User: The target is a type II toxin-antitoxin system RelE/ParE family toxin from Chryseobacterium.

Target sequence: MKSAVNMLIEITEKAEQDLEKIDEYLLNRWNNKVLINFYDQLESVLENIASGKIVYQSFENSDYSKVLISKHNTLVYHKSLEKITILRIINNFQSEEKKKL

Starting nanobody, numbered sequentially along the chain: QVKLQESGGGLVQPGGSLRLSCASSVPVSDIIAMGWYRQAPGKQRELVAGITRGGGTLYADSVKGRFTISRDDAKNTVFLQMNSLTTEDTAVYYCNALYARGFIVSEYWGQGTQVTVSS

Computed backbone of the complex, before any changes:
Amino acid sequence: MKSAVNMLIEITEKAEQDLEKIDEYLLNRWNNKVLINFYDQLESVLENIASGKIVYQSFENSDYSKVLISKHNTLVYHKSLEKITILRIINNFQSEEKKKL
Amino acid sequence: QVKLQESGGGLVQPGGSLRLSCASSVPVSDIIAMGWYRQAPGKQRELVAGITRGGGTLYADSVKGRFTISRDDAKNTVFLQMNSLTTEDTAVYYCNALYARGFIVSEYWGQGTQVTVSS
């Protein structure tokens, strides 16, 4: 089991807002295990990025990359030699909500 | 390690009020969510109320309108104001927190405080 990411992790203000919305969404039914599992999945993805063992897709033909954290969320990031910058944590789709937005 | 210390429990008559406190050894602003759970004899532990670091709250149906969860970031403390108590509220009340260190989230529990509602 991996314990920690070996690189500096930075997070943008927009991505912090994304996380706050995810926290609130996952705690809507107040299930601590679901929230813990989400963060375990995020940490695992960050460890994989830091390791360099996996090549992830380009995000919208930019210098940024994207990768699934789970079926519900996508991480958008930039990796340099020294750090990983978390740019967004996107909700892939609404759970039971119809397309009205 | 995060340490949580409950206080404010005791004996109260039906219809009375109590205010529980949960003091945290780390800033509550760094805690993703804090909650109060309770366990009556012979029953499973159940959520009573929760509050997120964004200020969102959730209550069990049995306590809505009677209990209020709040937090005071300056005191590193979360409170549960319990009004209109009935004998059905008798239980040990536990504080719970989800704390993040980086992106690793861990769950912490207090030792509990007894609330007894008796006529």

Reply: All structures and binding effects discussed here are inferred by computation, not observed in experiments.

User: What happens when the binder's CDR3 takes L98R, F103W and V105L?

Reply: This candidate is predicted to bind far more weakly. In the parent, L98 rests against target N32, L35 and I36, V105 against I36 and Y39, and F103 among I9, Y39, L42, L46 and I86. The candidate has no reliable bound structure. Larger side chains and a new charge may overwhelm this mostly hydrophobic surface, but no single swap can be blamed.

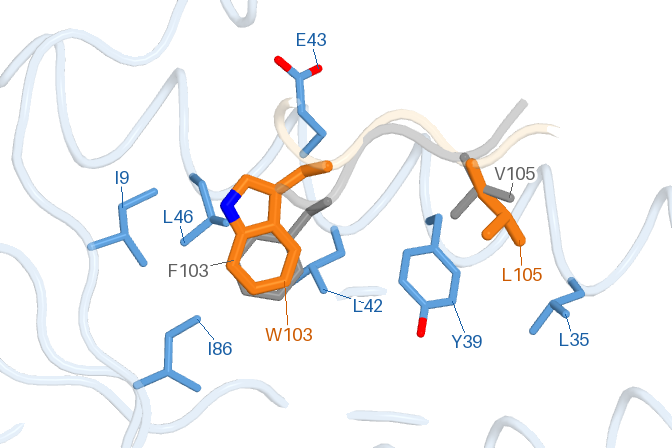
F103W and V105L near target L35, Y39, L42 and L46, with old side chains gray, new ones orange and target residues blue. Here and below, any dashes link polar atoms that lie close in one sampled model; only those that persist from model to model count as bonds in the text.

User: How about L58R in CDR2, with L98H and I104T in CDR3?

Reply: It scores far below the parent. Binder L58 originally lies against target W30, L98 against the helix carrying L35 and I36, and I104 against E43. All three become more polar, which plausibly costs nonpolar packing, though the modelled complex is too uncertain to show new contacts.

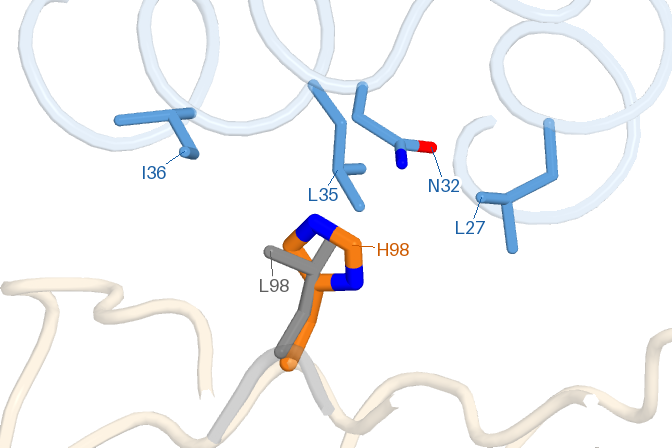
L98H beside target L27, N32, L35 and I36.

User: And G50R in CDR2, together with N96A and F103E in CDR3?

Reply: The modelled interface deteriorates sharply, leaving no dependable pose. Binder G50 only grazes target W30 in the parent, while N96 hydrogen-bonds to target N32. Alanine cannot make that side-chain bond, and glutamate would bring a charge into F103's hydrophobic site. Either could hurt, as could the arginine's bulk.

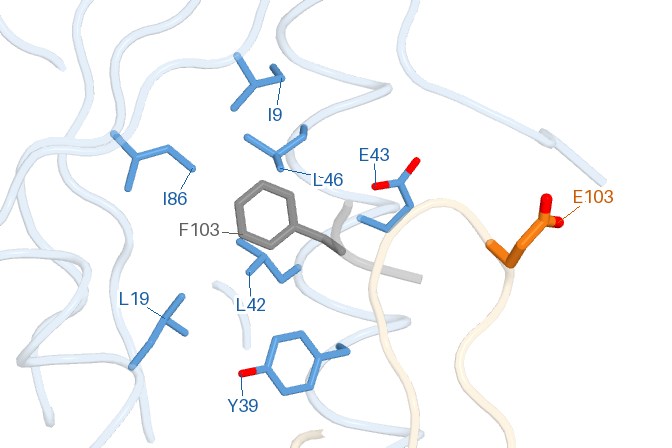
F103E laid onto the parent's pose, near target I9, Y39, L42, L46 and I86.

User: What does L58G do by itself?

Reply: It is predicted to boost binding, so this candidate becomes the parent. Removing the leucine leaves only a glancing contact with W30, in a target loop. Binder A33 and Y37 also lose their contacts with W30, and L98 leaves target L35. In exchange, binder T52 hydrogen-bonds to target E24 and F103 reaches I11. The smaller residue may let the nanobody settle into a better position.

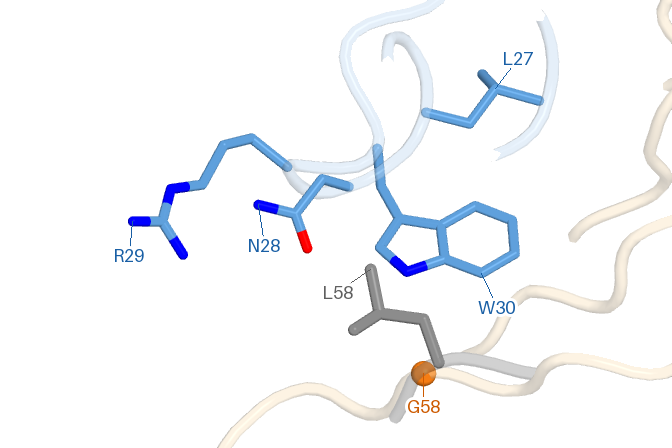
L58G beside target L27, N28, R29 and W30.

User: What about G56T and T57S in CDR2, plus L98Q?

Reply: Together they are predicted to weaken binding greatly. Binder G56 and T57 merely brush target W30 in the parent, whereas L98 sits against N32 and I36. A polar glutamine may suit that spot poorly, or losing glycine may strain CDR2. With no trustworthy structure for the candidate, the causes cannot be separated.

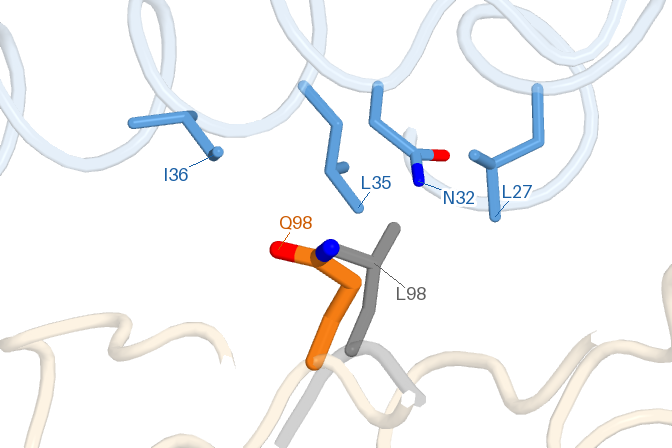
L98Q near target L27, N32, L35 and I36.

User: How does S106Y in CDR3 fare?

Reply: The modelled interface improves, and the swap is carried forward. Neither serine nor tyrosine touches the target consistently, so direct contacts do not explain the gain. Elsewhere, binder T52 packs against target L27 and the G54 backbone hydrogen-bonds to E24, while F103 loses Y39. An indirect effect on loop shape is possible.

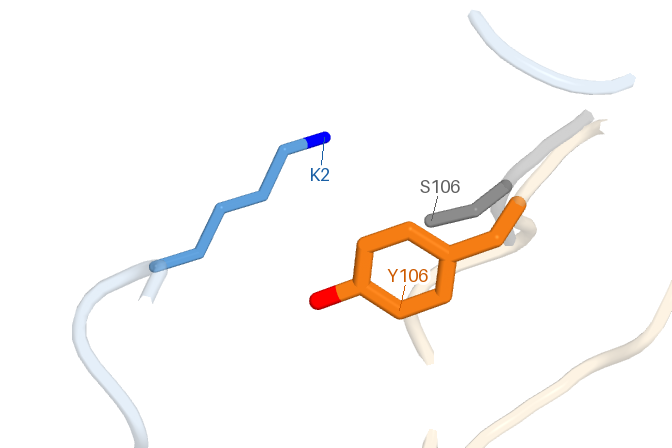
S106Y shown with target K2.

User: What if the only swap is L98A?

Reply: That is predicted to diminish binding severely. Alanine is too short to fill the leucine's place against target N32 and I36, and no convincing complex emerges. This parent seems to rely on that packing, or on the support leucine gives CDR3.

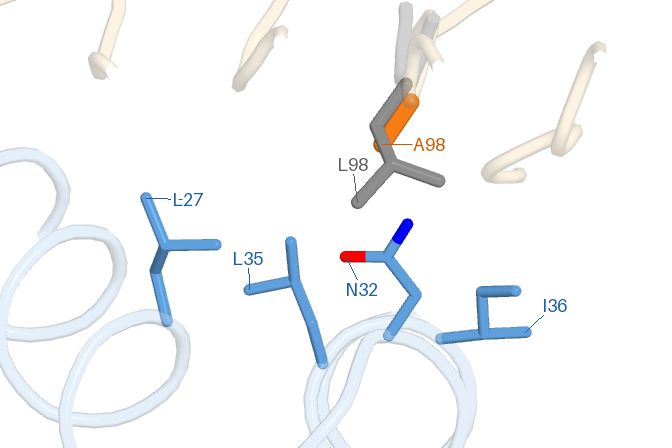
L98A beside target L27, N32, L35 and I36.

User: And N96G alone?

Reply: It scores well below the parent. The binder's asparagine hydrogen-bonds to target N32, whereas glycine makes no lasting contact. Binder I32 and F103 pick up target Y39, and E107 picks up I36, but G54 loses its bond to E24, L98 leaves I36 and F103 leaves I11. The asparagine probably helps hold the whole interface in register.

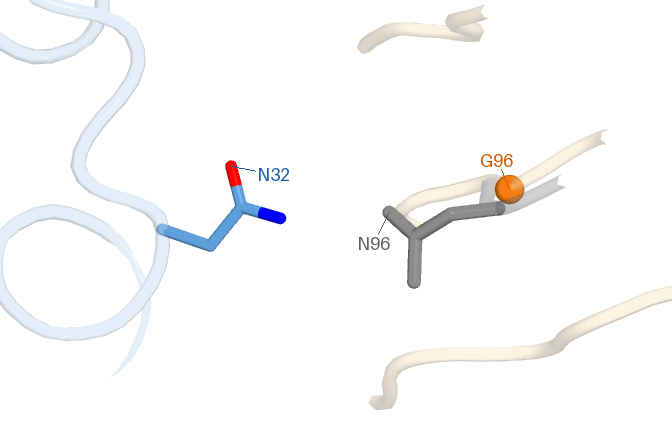
N96G next to target N32.

User: What comes of combining G54N in CDR2 with L98I and E107Q in CDR3?

Reply: The candidate is predicted to bind much more weakly. Binder N54 leans on target E24 but lacks glycine's backbone hydrogen bond to it. I98 keeps target N32 and loses I36, while Q107 preserves the hydrogen bond to N32 and adds packing on I36. Binder I104 also leaves target E43, and V105 leaves I36. Even modest chemical changes seem able, in combination, to loosen CDR3 from this helix.

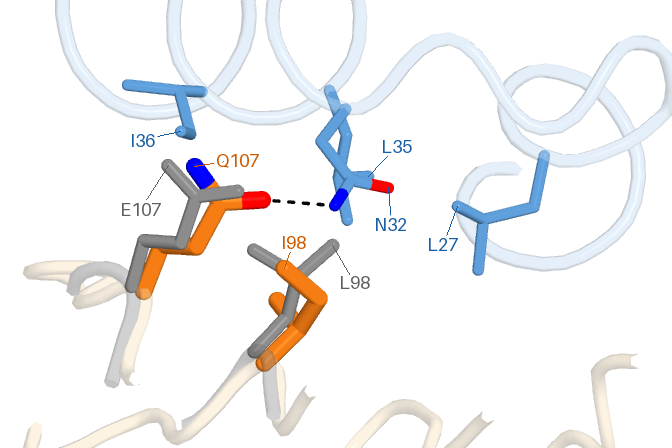
L98I and E107Q near target L27, N32, L35 and I36.

User: What is the effect of V105F?

Reply: It is predicted to weaken binding drastically. The binder's valine fits against target I36 and Y39, and with phenylalanine no credible pose is found. Both are hydrophobic, so size or shape is the likely problem: the helix face may have no room for a ring here.

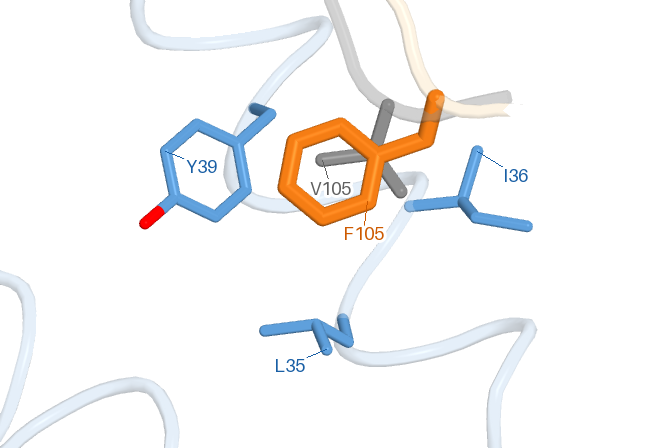
V105F near target L35, I36 and Y39.

User: How do G56R in CDR2 and L98A and R101E in CDR3 do together?

Reply: They are predicted to strengthen binding, and all three enter the parent. Where binder G56 only skims target E24 and W30, R56 forms a salt bridge with E24 and hydrogen-bonds to the backbone of E24 and L27. A98 gives up the leucine's packing and just grazes N32 and L35. Position 101 has no persistent contact before or after.

Binder A33, V105 and E107 gain packing on target L27, L35 and N32 respectively, while Y37 loses a hydrogen bond to N32 and F103 leaves L19. Since L98A alone scores far lower, its partners apparently compensate. A long, positive arginine suits the acidic E24 and exposed backbone carbonyls, but its share is not isolated from that of R101E.

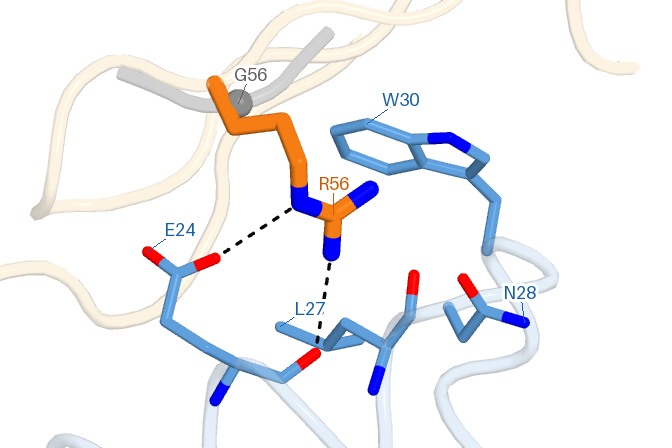
G56R beside target E24, L27, N28 and W30.

User: What does G54K do?

Reply: Predicted binding is essentially unchanged, and the parent stays. The binder trades glycine's backbone hydrogen bond to target E24 for lysine's packing on E20 and E24 and a salt bridge with E20. The charge suits this acidic helix, but the gain and loss appear to cancel.

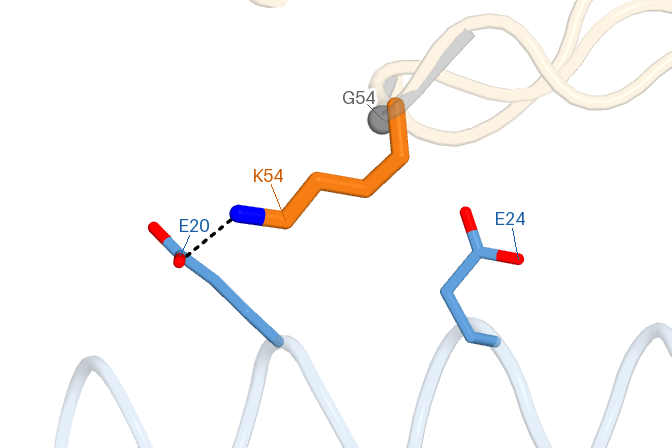
G54K near target E20 and E24.

User: And G50W with V105I and E107T?

Reply: This candidate scores far below the parent and has no well-defined pose. Binder G50 sits at the edge of target W30, V105 covers L35, I36 and Y39, and E107 hydrogen-bonds to N32 while resting on it and I36. Tryptophan and isoleucine may crowd their sites, and threonine may fall short of N32, but their effects are entangled.

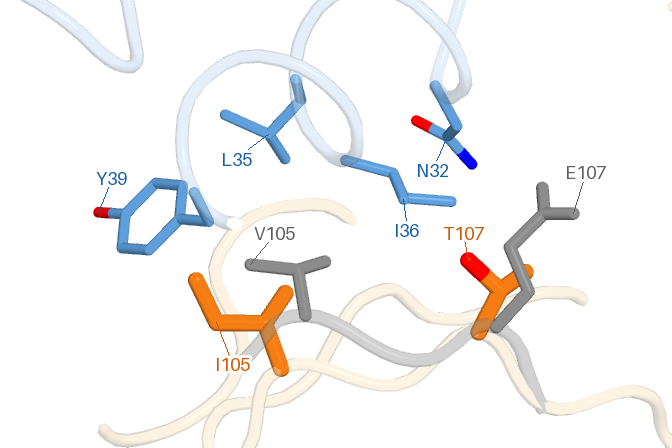
V105I and E107T laid onto the parent's pose, near target N32, L35, I36 and Y39.

User: What about I51Y in CDR2?

Reply: It scores about level with the parent and is not kept. Isoleucine and tyrosine alike make only marginal contact with target W30. Binder R56 gains packing on W30, without evident benefit. Position 51 probably contributes little directly to the interface.

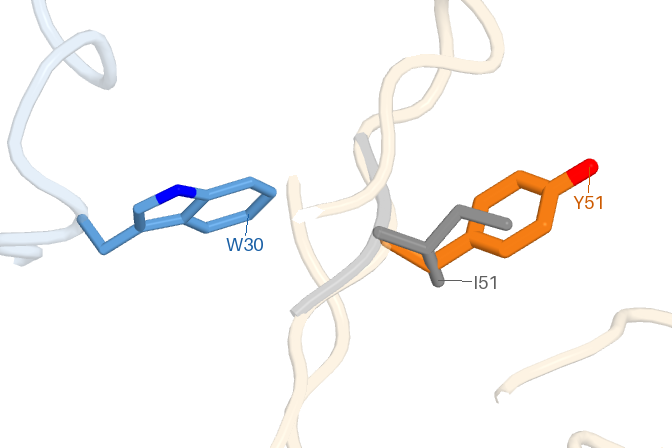
I51Y shown with target W30.

User: How does the neighbouring swap, T52W, turn out?

Reply: The modelled interface deteriorates badly. The binder's threonine hydrogen-bonds to target E24 and nestles among E24, L27 and W30. Tryptophan touches L27 and N28 instead, and binder R56 loses its bonds to the backbone of E24 and L27. The large ring seems to disrupt a polar network that the small hydroxyl-bearing residue supports.

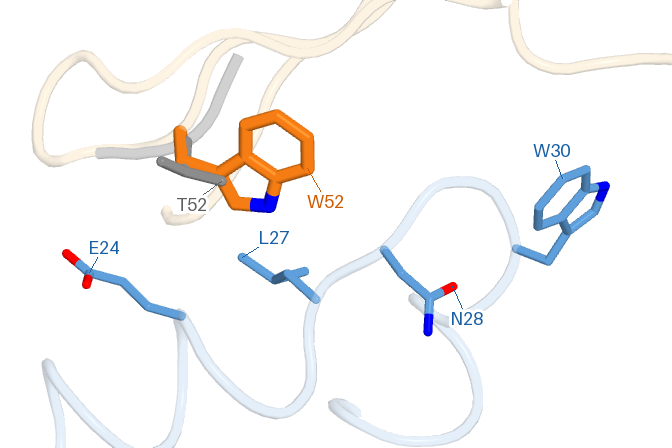
T52W near target E24, L27, N28 and W30.

User: What happens with F103N?

Reply: It is predicted to diminish binding heavily. The binder's phenylalanine fills a site formed by target I9, I11 and I86 from the strands and L42 and L46 from a helix. With asparagine, the bound arrangement becomes uncertain. A small polar amide is presumably a poor substitute for a ring among these hydrophobic side chains.

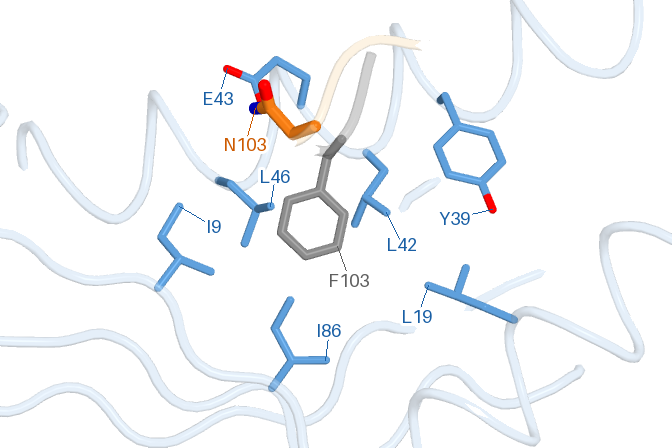
F103N laid onto the parent's pose, near target I9, L42, L46 and I86.

User: And the combination of G50Y, R56N and F103Y?

Reply: It is predicted to bind far more weakly. Unlike glycine, binder Y50 packs against target L27 and hydrogen-bonds to the L27 and N28 backbone and to N28 itself. However, N56 keeps only a hydrogen bond to E24, without the arginine's salt bridge or backbone bonds. Y103 stays in the hydrophobic site but loses I11. Binder T52 also leaves target W30, and V105 leaves L35. The new bonds apparently fail to offset these losses, though no swap is isolated.

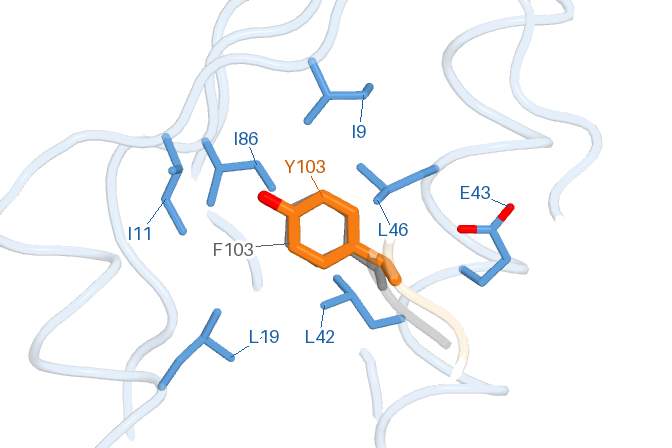
F103Y among target I9, I11, L42, L46 and I86.

User: What does R53L in CDR2 do?

Reply: It scores below the parent. The binder's arginine forms a salt bridge with target D23, while leucine finds no stable contact. Losing the charge pair is the likely cause, as a hydrophobic side chain offers little to this acidic stretch.

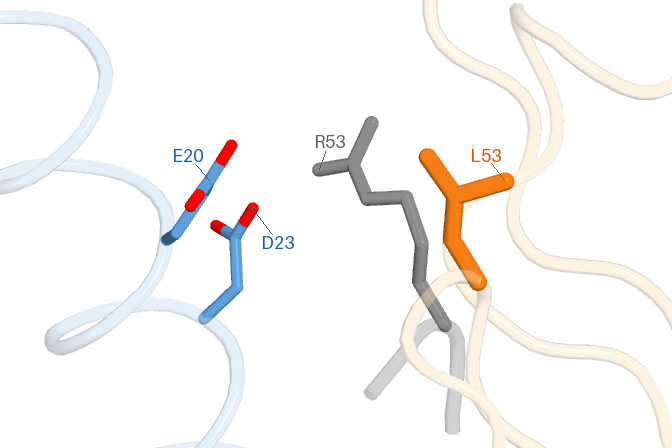
R53L near target E20 and D23.

User: Which design is best overall, and what does this target want from a binder?

Reply: The best carries G56R, L58G, L98A, R101E and S106Y. It is predicted to bind far more tightly than the starting nanobody, with a confidently modelled interface.

Final sequence: QVKLQESGGGLVQPGGSLRLSCASSVPVSDIIAMGWYRQAPGKQRELVAGITRGGRTGYADSVKGRFTISRDDAKNTVFLQMNSLTTEDTAVYYCNAAYAEGFIVYEYWGQGTQVTVSS

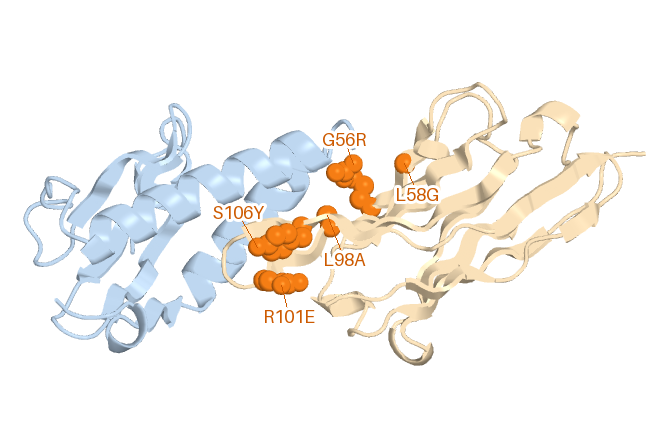
The final complex, with the target pale blue, the binder pale orange and side chains that differ from the start as orange spheres.

The predictions favor a hydrophobic CDR3 anchor and a positively charged CDR2. Binder F103 fills the site lined by target I9, I11, L42, L46 and I86, while the compact V105 covers L35, I36 and Y39. Binder N96 and E107 supply hydrogen bonds to target N32. In CDR2, R53 pairs with target D23, and R56, the small polar T52 and the G54 backbone converge on E24. Binder I32, A33, L47 and I104 add packing around these contacts.

Glycine at binder position 58 and tyrosine at 106 are also favored, probably for indirect reasons. The predictions argue against large rings at 52 or 105, a small polar residue at 103, and removing the N96 side chain or the R53 charge. Every candidate that enlarges G50 scores far lower, though always with other swaps present. Shortening L98 is tolerated here only alongside G56R and R101E, so that swap should not be copied on its own.